# Shaping a minibinder for a DUF559 domain-containing protein

The starting design is a helical minibinder of 92 residues that rests mainly on its third helix against the target, a DUF559 domain-containing protein (possibly just one domain of it).

Target: MPPHFEIYRRAAGMRRSLTPPEARLWACLKAGGLEGLKFRRQHPIGPYILDFYCPAARLAVEVDGAAHDDPEQIAHDERRTRWLATQSVEVLWVRATDVRDHLDGVLASILRHATGR

Starting design: QEILEMFRSMSKKELKKFLKKEVKEAQKLFKKVQKAGGDFKFNYSAYIFSNLSYDFLEEDEDGEIDEELLEEIAKAYEKYLKEKKKVEKKLQ

Structure prediction before any mutation:
């Protein structure tokens, strides 16, 4: 089954509203706020839309709102991650609760993955 | 090339104003195109152009221009204008 084309579900030029944890993380990432790294939000790539993307590090950061018990969603996320790997894009999943409660740890993890340290 | 040169001739403030206007135009045309049955190439080009432009619109006015982003927007805008011309002709 071909990948789901997320782009086709949205009106041209519209972005979805950020969830509270996404907005909290974006406030730290925007304008080079994490050690000068440039992030883009809701970045389109192929058939997918990435929550946050750092082009220089080829790193996607995805905020996960809940444990995934749905096999269909798990399979979709795995296909998406494999496809992104063929494009040399790494995916870092962060839990929404960690963004809420452990933001400094989330930022440290993002920085480690973006810089390879 | 011609679009990128035009963008570079504008101040960051002028370019933000220009892109904001162009994204609004793309949204209006998208609605018309969808009513007429849709057009994949137009939808894709309009979405890419609009999304990259939003990234530019969110930059600080006082910051340096992200030249890589500017080049990406210029390429996307060129493709969008090509598809826009085609769909506008269909709608006449």
């Amino acid at each position: 089954m071909p990948p789901h084309f997320e782009i086709y579900r949205r009106a041209a030029g519209m972005r979805r509203s950020l969830t509270p944890p996404e907005a909290r993380l974006w406030a730290c990432l925007k304008a080079g706020g994490l050690e000068g790294l440039k992030f883009r939000r809701q970045h389109p790539i192929g058939p997918y839309i990435l929550d946050f993307y750092c082009p220089a590090a080829r790193l996607a950061v995805e905020v996960d709102g809940a444990a995934h018990d749905d096999p269909e969603q798990i399979a979709h996320d795995e296909r998406r991650t494999r496809w992104l790997a063929t494009q040399s894009v790494e995916v870092l999943w962060v839990r929404a609760t960690d963004v809420r409660d452990h933001l400094d740890g989330v930022l440290a993890s993002i920085l480690r993955h973006a810089t390879g340290r | 090339q011609e679009i990128l040169e035009m963008f570079r001739s504008m101040s960051k403030k002028e370019l933000k104003k220009f892109l904001k206007k162009e994204v609004k135009e793309a949204q209006k045309l998208f609605k018309k195109v969808q009513k007429a049955g849709g057009d994949f190439k137009f939808n894709y080009s309009a979405y890419i152009f609009s999304n990259l432009s939003y990234d530019f619109l969110e930059e600080d006015e006082d910051g340096e221009i992200d030249e890589e982003l500017l080049e990406e927007i210029a390429k996307a805008y060129e493709k969008y204008l090509k598809e826009k011309k085609k769909v506008e002709k269909k709608l006449q």

Along binder helix 3, F40, Y44, Y47 and I48 cover a largely hydrophobic patch around target I7, Y8, P44 and I49, while binder N51 hydrogen-bonds to target R15 and Q42. The binder's acidic D55, E58, E59 and E72 meet a basic patch of target R15, K38, R40 and R41. From helix 2, binder F30 reaches target A11 and A12.

All structures and outcomes here come from computational prediction, not measurement. Each round makes substitutions in the incumbent, the best binder so far.

## Round 1

How does D55→W in helix 3 fare?

Result: It ranks lower. Aspartate pairs with target R15 and lies against target R40, whereas the tryptophan variant cannot be placed reliably. Excess bulk is a plausible cause.

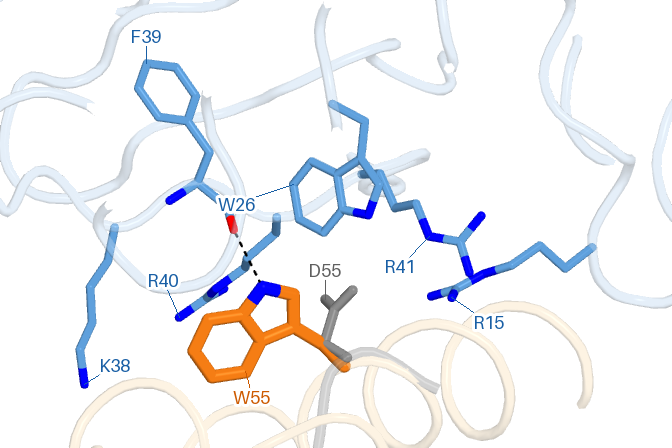
D55→W near target R15, R40 and R41, with the old side chain gray, the new one orange and target residues blue. The close-ups each come from a single predicted structure, whose polar contacts are dashed; the description keeps to bonds found in a majority of the models.

## Round 2

What does N51→K do in the middle of helix 3?

Result: It is predicted to diminish binding. Asparagine hydrogen-bonds to target R15 and the backbone of target Q42. With lysine, no dependable complex emerges, perhaps because a long, positive side chain sits poorly beside arginine.

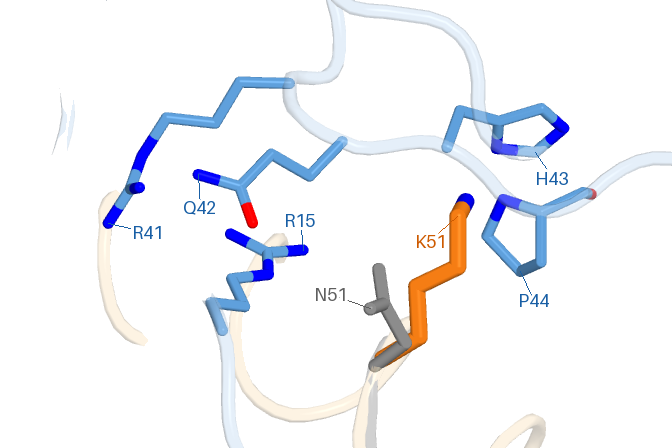
N51→K overlaid on the earlier pose, beside target R15, Q42 and P44.

## Round 3

What follows from E72→Y in helix 4?

Result: The variant is predicted to bind worse. Its placement is uncertain, and neutral tyrosine cannot replace glutamate's salt bridge to target R40, which suggests that the charge matters.

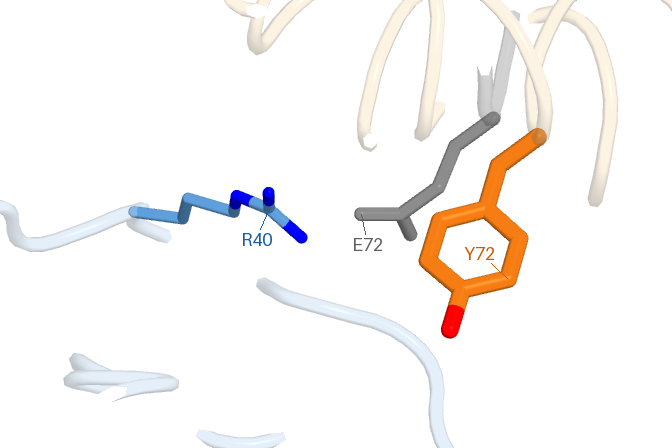
E72→Y beside target R40.

## Round 4

Does V23→Q in helix 2 make a difference?

Result: It is predicted to be deleterious. Valine has no consistent target contact, yet the binding arrangement becomes unclear. The contacts do not explain this; a polar side chain may disturb the binder's own packing.

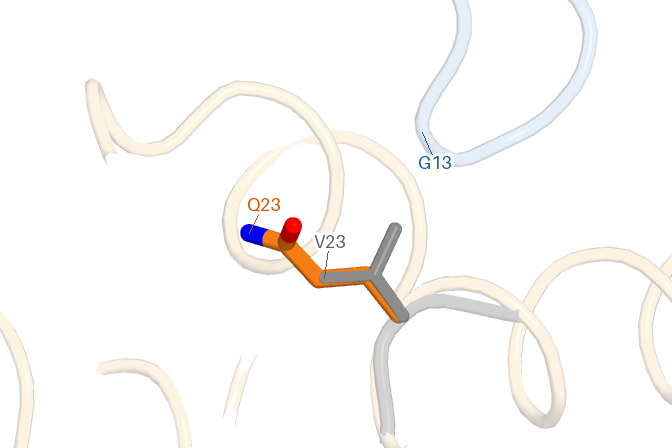
V23→Q superimposed on the earlier pose, with target G13.

## Round 5

What is the effect of F40→Y in helix 3?

Result: It is predicted to be neutral. Tyrosine keeps the contact with target Y8 and also reaches target M1, to no evident advantage. The starting design remains the incumbent.

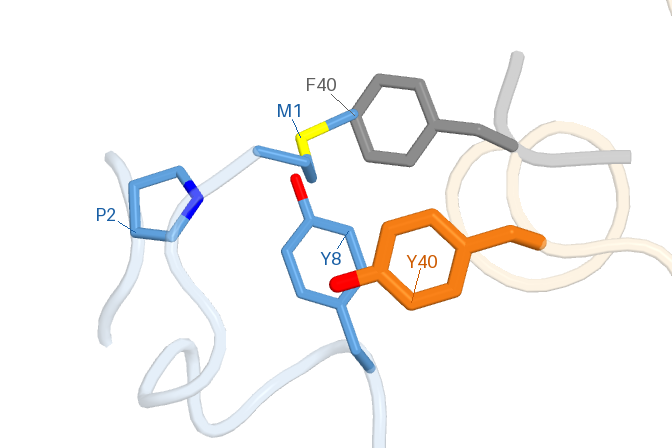
F40→Y with target M1, P2 and Y8.

## Round 6

How does Q27→M + F40→V + D66→V compare?

Result: It ranks lower, with no trustworthy placement. In the incumbent, Q27 grazes target A12 and M14, binder F40 leans on target Y8, and the loop residue D66 brushes target K38 and R40. Losing the ring or the charge could matter, but their effects cannot be separated.

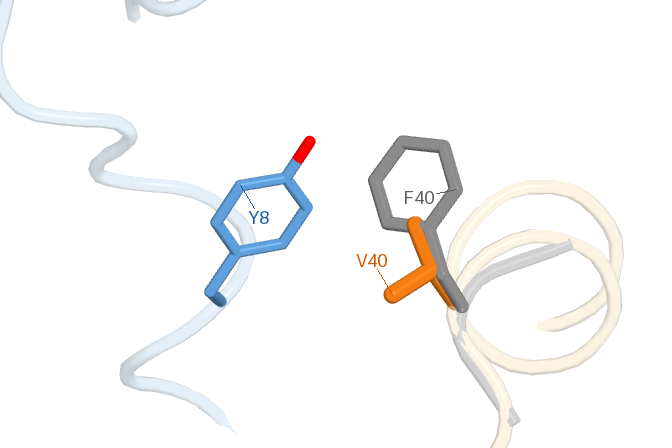
F40→V overlaid on the earlier pose, next to target Y8.

## Round 7

What happens with G63→E + E68→A + E72→D?

Result: The combination is predicted to boost binding and becomes the incumbent. Where the loop glycine had no lasting contact, E63 rests on target A31 and forms a salt bridge with target K38. In helix 4, A68 still only skims target R40, and the shorter binder D72 preserves the salt bridge to it. The added charge pair may explain the gain, though no substitution is tested alone.

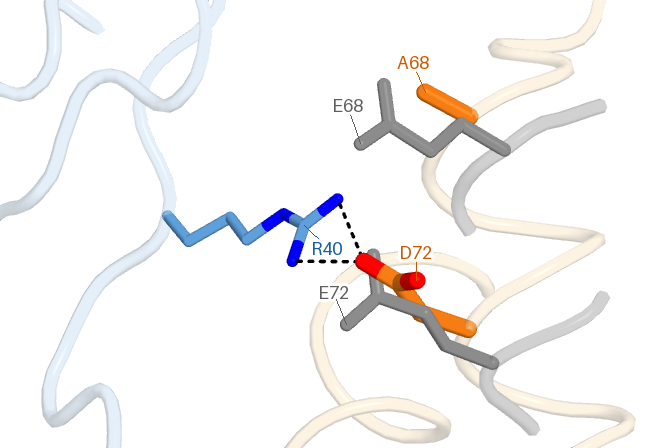
E72→D and E68→A around target R40.

## Round 8

Where does F40→Y + S50→Y + E63→S rank?

Result: About level with the incumbent, which stays. Binder S63 gives up target A31 and K38, and binder Y40 merely grazes target Y8, where phenylalanine met target P2, F5 and Y8. Meanwhile binder Y50 reaches target G13, which serine did not. Gains and losses may cancel.

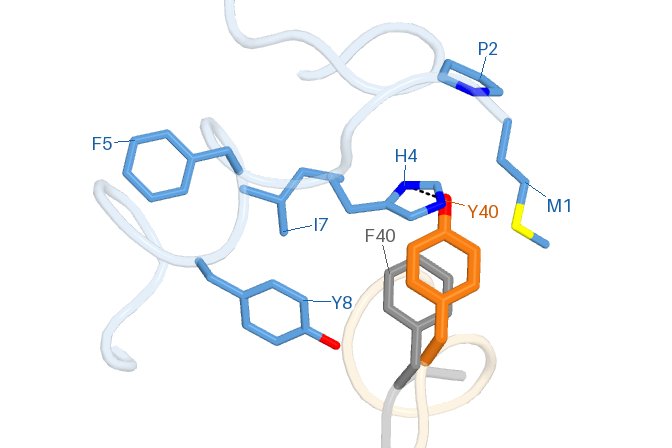
F40→Y among target P2, F5 and Y8.

## Round 9

Does F40→V + N43→I + A68→D alter the prediction?

Result: The set is predicted to be neutral and is not kept. Valine retains only target F5, but isoleucine settles against target Y8, which asparagine hardly reached, possibly compensating for the lost ring. Binder position 68 stays at the fringe of target R40.

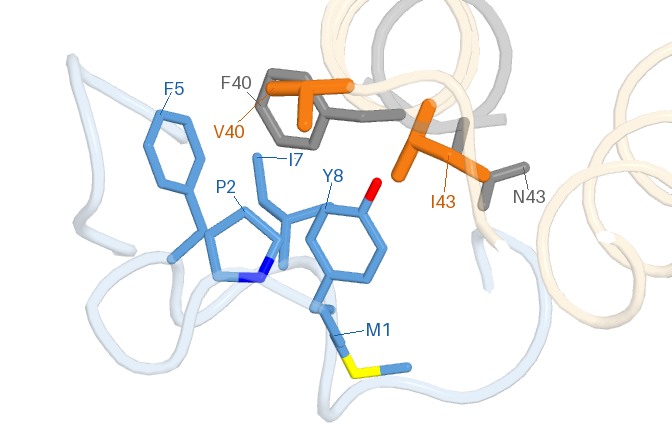
F40→V and N43→I near target F5, I7 and Y8.

## Round 10

What comes of A26→L + F30→P + Y47→Q?

Result: This variant is predicted to bind worse. Binder position 30 loses target A12, and binder position 47 keeps target I7 but loses target P44 and I49. Binder L26 now brushes target A12 and G13, and binder S50 meets that glycine too. Reduced hydrophobic coverage and a proline straining helix 2 are both plausible causes.

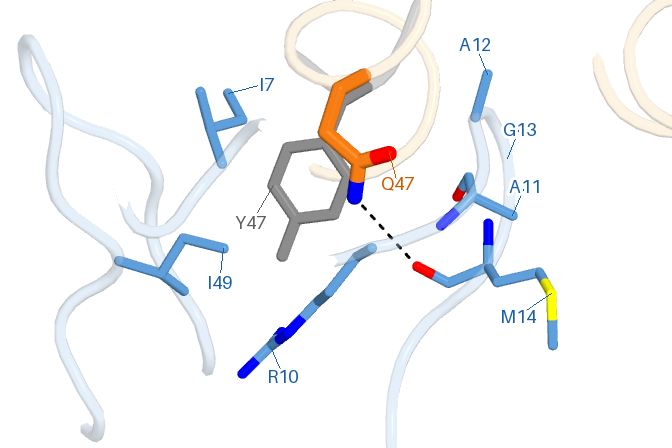
Y47→Q with target I7, R10 and I49.

## Round 11

How does the design respond to D55→L + E58→I + D72→E?

Result: It ranks far lower, and no convincing complex is predicted. The hydrophobic replacements cannot form the salt bridges that binder D55 makes with target R15 and binder E58 with target R15 and R41. They are likelier causes than binder E72, which paired with target R40 in the starting design.

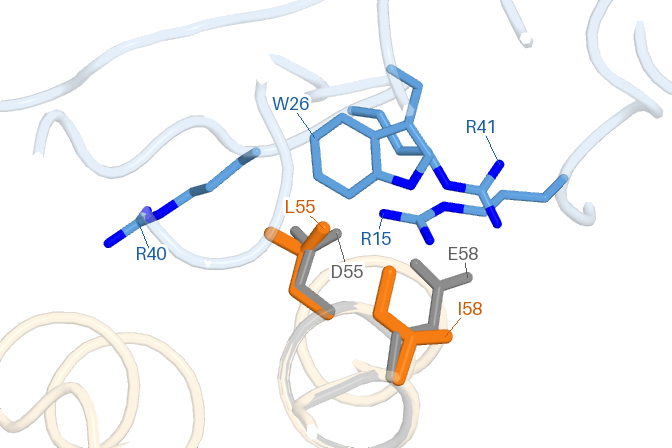
D55→L and E58→I laid over the earlier pose, by target R15, R40 and R41.

## Round 12

What does S50→F in helix 3 do alone?

Result: It is predicted to be beneficial and is carried forward. Unlike serine, phenylalanine lies against target G13, and binder K31 gains contact with target A12. Glycine leaves its backbone accessible, which probably suits a flat ring. Tyrosine made the same contact in round 8, where other changes may have masked a benefit.

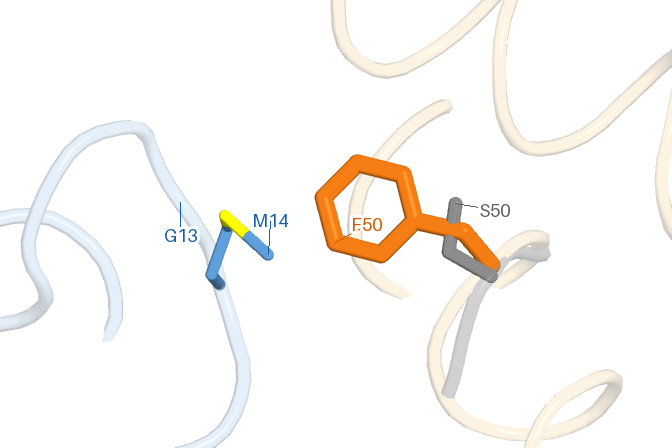
S50→F beside target G13 and M14.

## Round 13

How does Q27→R + N51→S + D55→N fare?

Result: The variant is predicted to bind better and becomes the incumbent. Binder S51 keeps target P44 but drops the hydrogen bonds to target R15. Binder N55 stays against target R40, trading the salt bridge to target R15 for a hydrogen bond to the backbone of target R41. Binder R27 only skirts target A12, G13 and M14, and binder F30 loses target G13. The new backbone bond may help, but the contacts do not single out a cause.

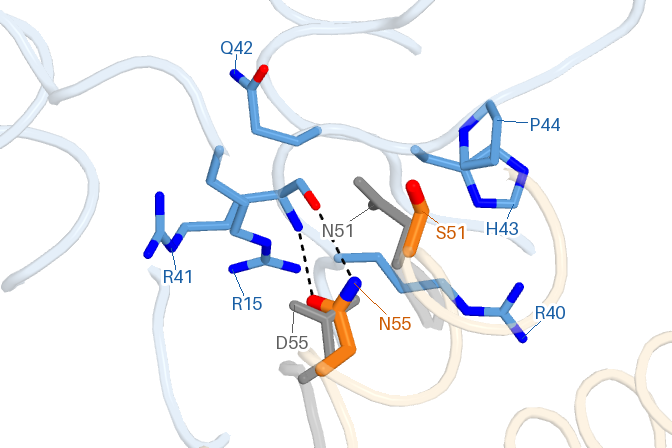
N51→S and D55→N with target R15, R40, R41 and P44.

## Round 14

What is predicted for F30→M + N55→W + A68→Q?

Result: It is predicted to diminish binding greatly. The variant finds no reliable position, whereas the incumbent has F30 on target A12 and N55 bonded to the target backbone. Tryptophan is the leading suspect, since it also ranked lower alone in round 1.

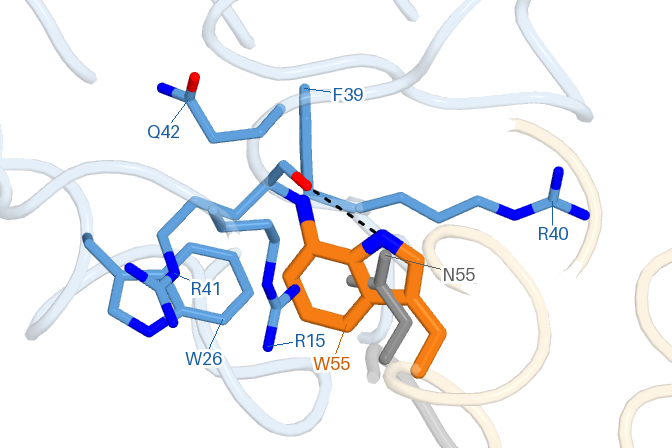
N55→W among target R15, W26, R40 and R41.

## Round 15

Where does R27→Q + Y54→L + N55→D stand?

Result: It ranks lower. Aspartate restores the salt bridge to target R15, leucine replaces tyrosine against that arginine, and binder S51 gains a hydrogen bond to it. Binder L52 also meets target R40, while binder Q27 remains peripheral. These added contacts do not explain the decline.

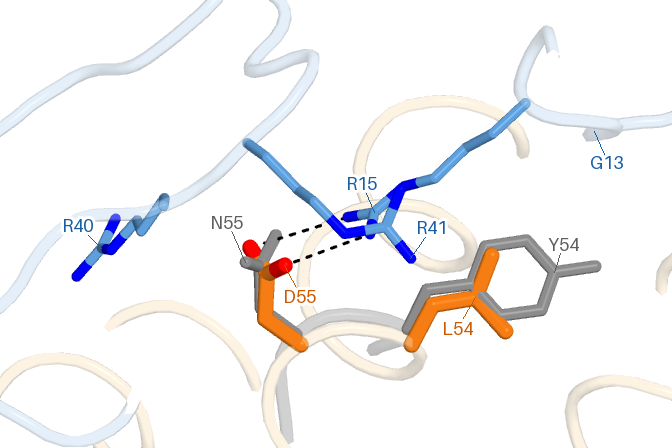
N55→D and Y54→L near target G13, R15, R40 and R41.

## Round 16

Does F30→V in helix 2 matter?

Result: The ranking is essentially unchanged, and phenylalanine stays. Valine touches target A12 as the ring does, so a smaller hydrophobic side chain seems sufficient.

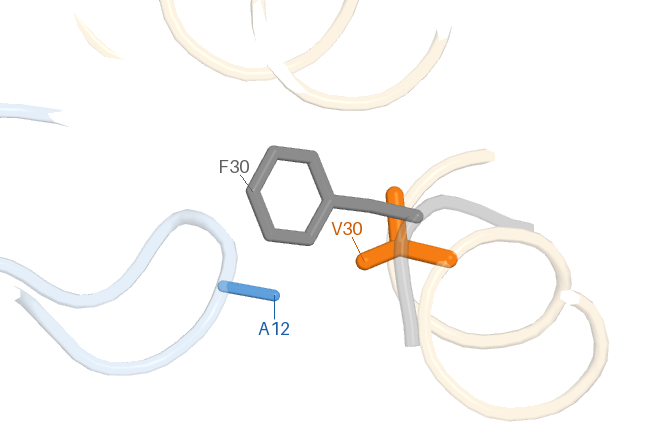
F30→V beside target A12.

## Round 17

What follows from Y47→V + I48→F + E58→T?

Result: The set is predicted to be deleterious, and the binder shifts. Valine keeps target I7 but exchanges target P44 and I49 for A11. Phenylalanine extends from target P44 to I7 and I45, and threonine loses the salt bridges to target R15 and R41. Binder Q34 and N43 take over target Y8 from binder F40. The new contacts apparently do not make up for those lost.

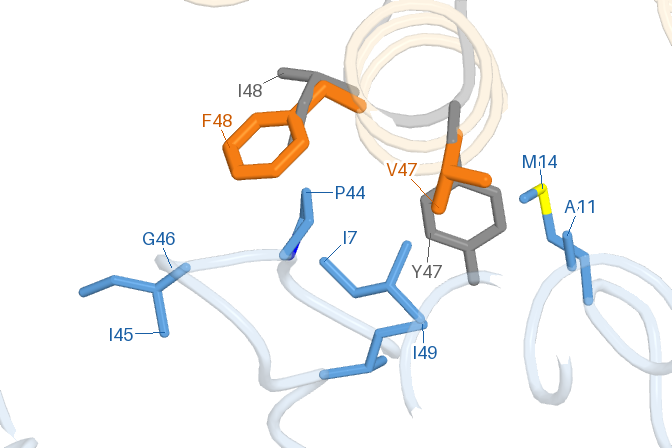
Y47→V and I48→F with target I7, A11, P44, I45 and I49.

## The final design

The best design is the incumbent from round 13, which ranks far higher than the start and has a confidently predicted interface. It carries Q27→R + S50→F + N51→S + D55→N + G63→E + E68→A + E72→D.

Final design: QEILEMFRSMSKKELKKFLKKEVKEARKLFKKVQKAGGDFKFNYSAYIFFSLSYNFLEEDEDEEIDEALLEDIAKAYEKYLKEKKKVEKKLQ

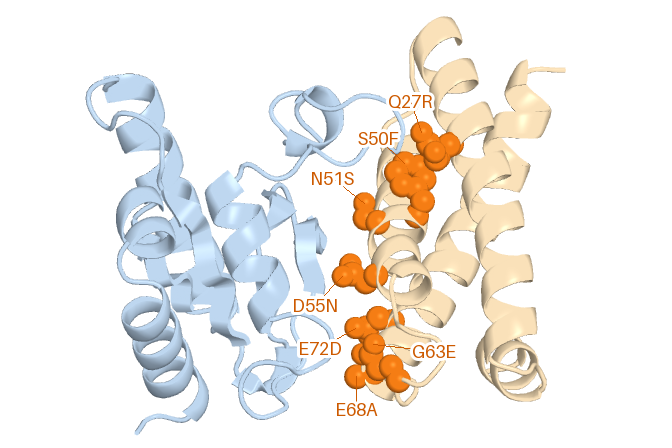
The final complex, with the target pale blue, the binder pale orange and side chains that differ from the start as orange spheres.

## What this target wants

The predictions favor a helix that is hydrophobic toward one end and polar toward the other. Binder Y44, Y47 and I48 cover the patch around target I7 and P44, and both variants that replace binder Y47, among other changes, rank lower. Phenylalanine at binder position 50, over target G13, is the one gain traced to a single substitution. Binder positions 30 and 40 look more forgiving, accepting valine and tyrosine respectively.

Against the target's basic patch, the favored design places acids at binder position 58 for target R15 and R41, at 63 for target K38, and at 72 for target R40, with binder Y54 resting on target R15. Not every possible salt bridge is needed: small, neutral, polar side chains occupy binder positions 51 and 55, although they are favored only as a set with binder R27.

The predictions argue against tryptophan at binder position 55, lysine at 51, tyrosine at 72 and glutamine at 23, even though that last position makes no steady contact with the target. With less certainty, they also discourage proline in helix 2 and removing the acid at binder position 58.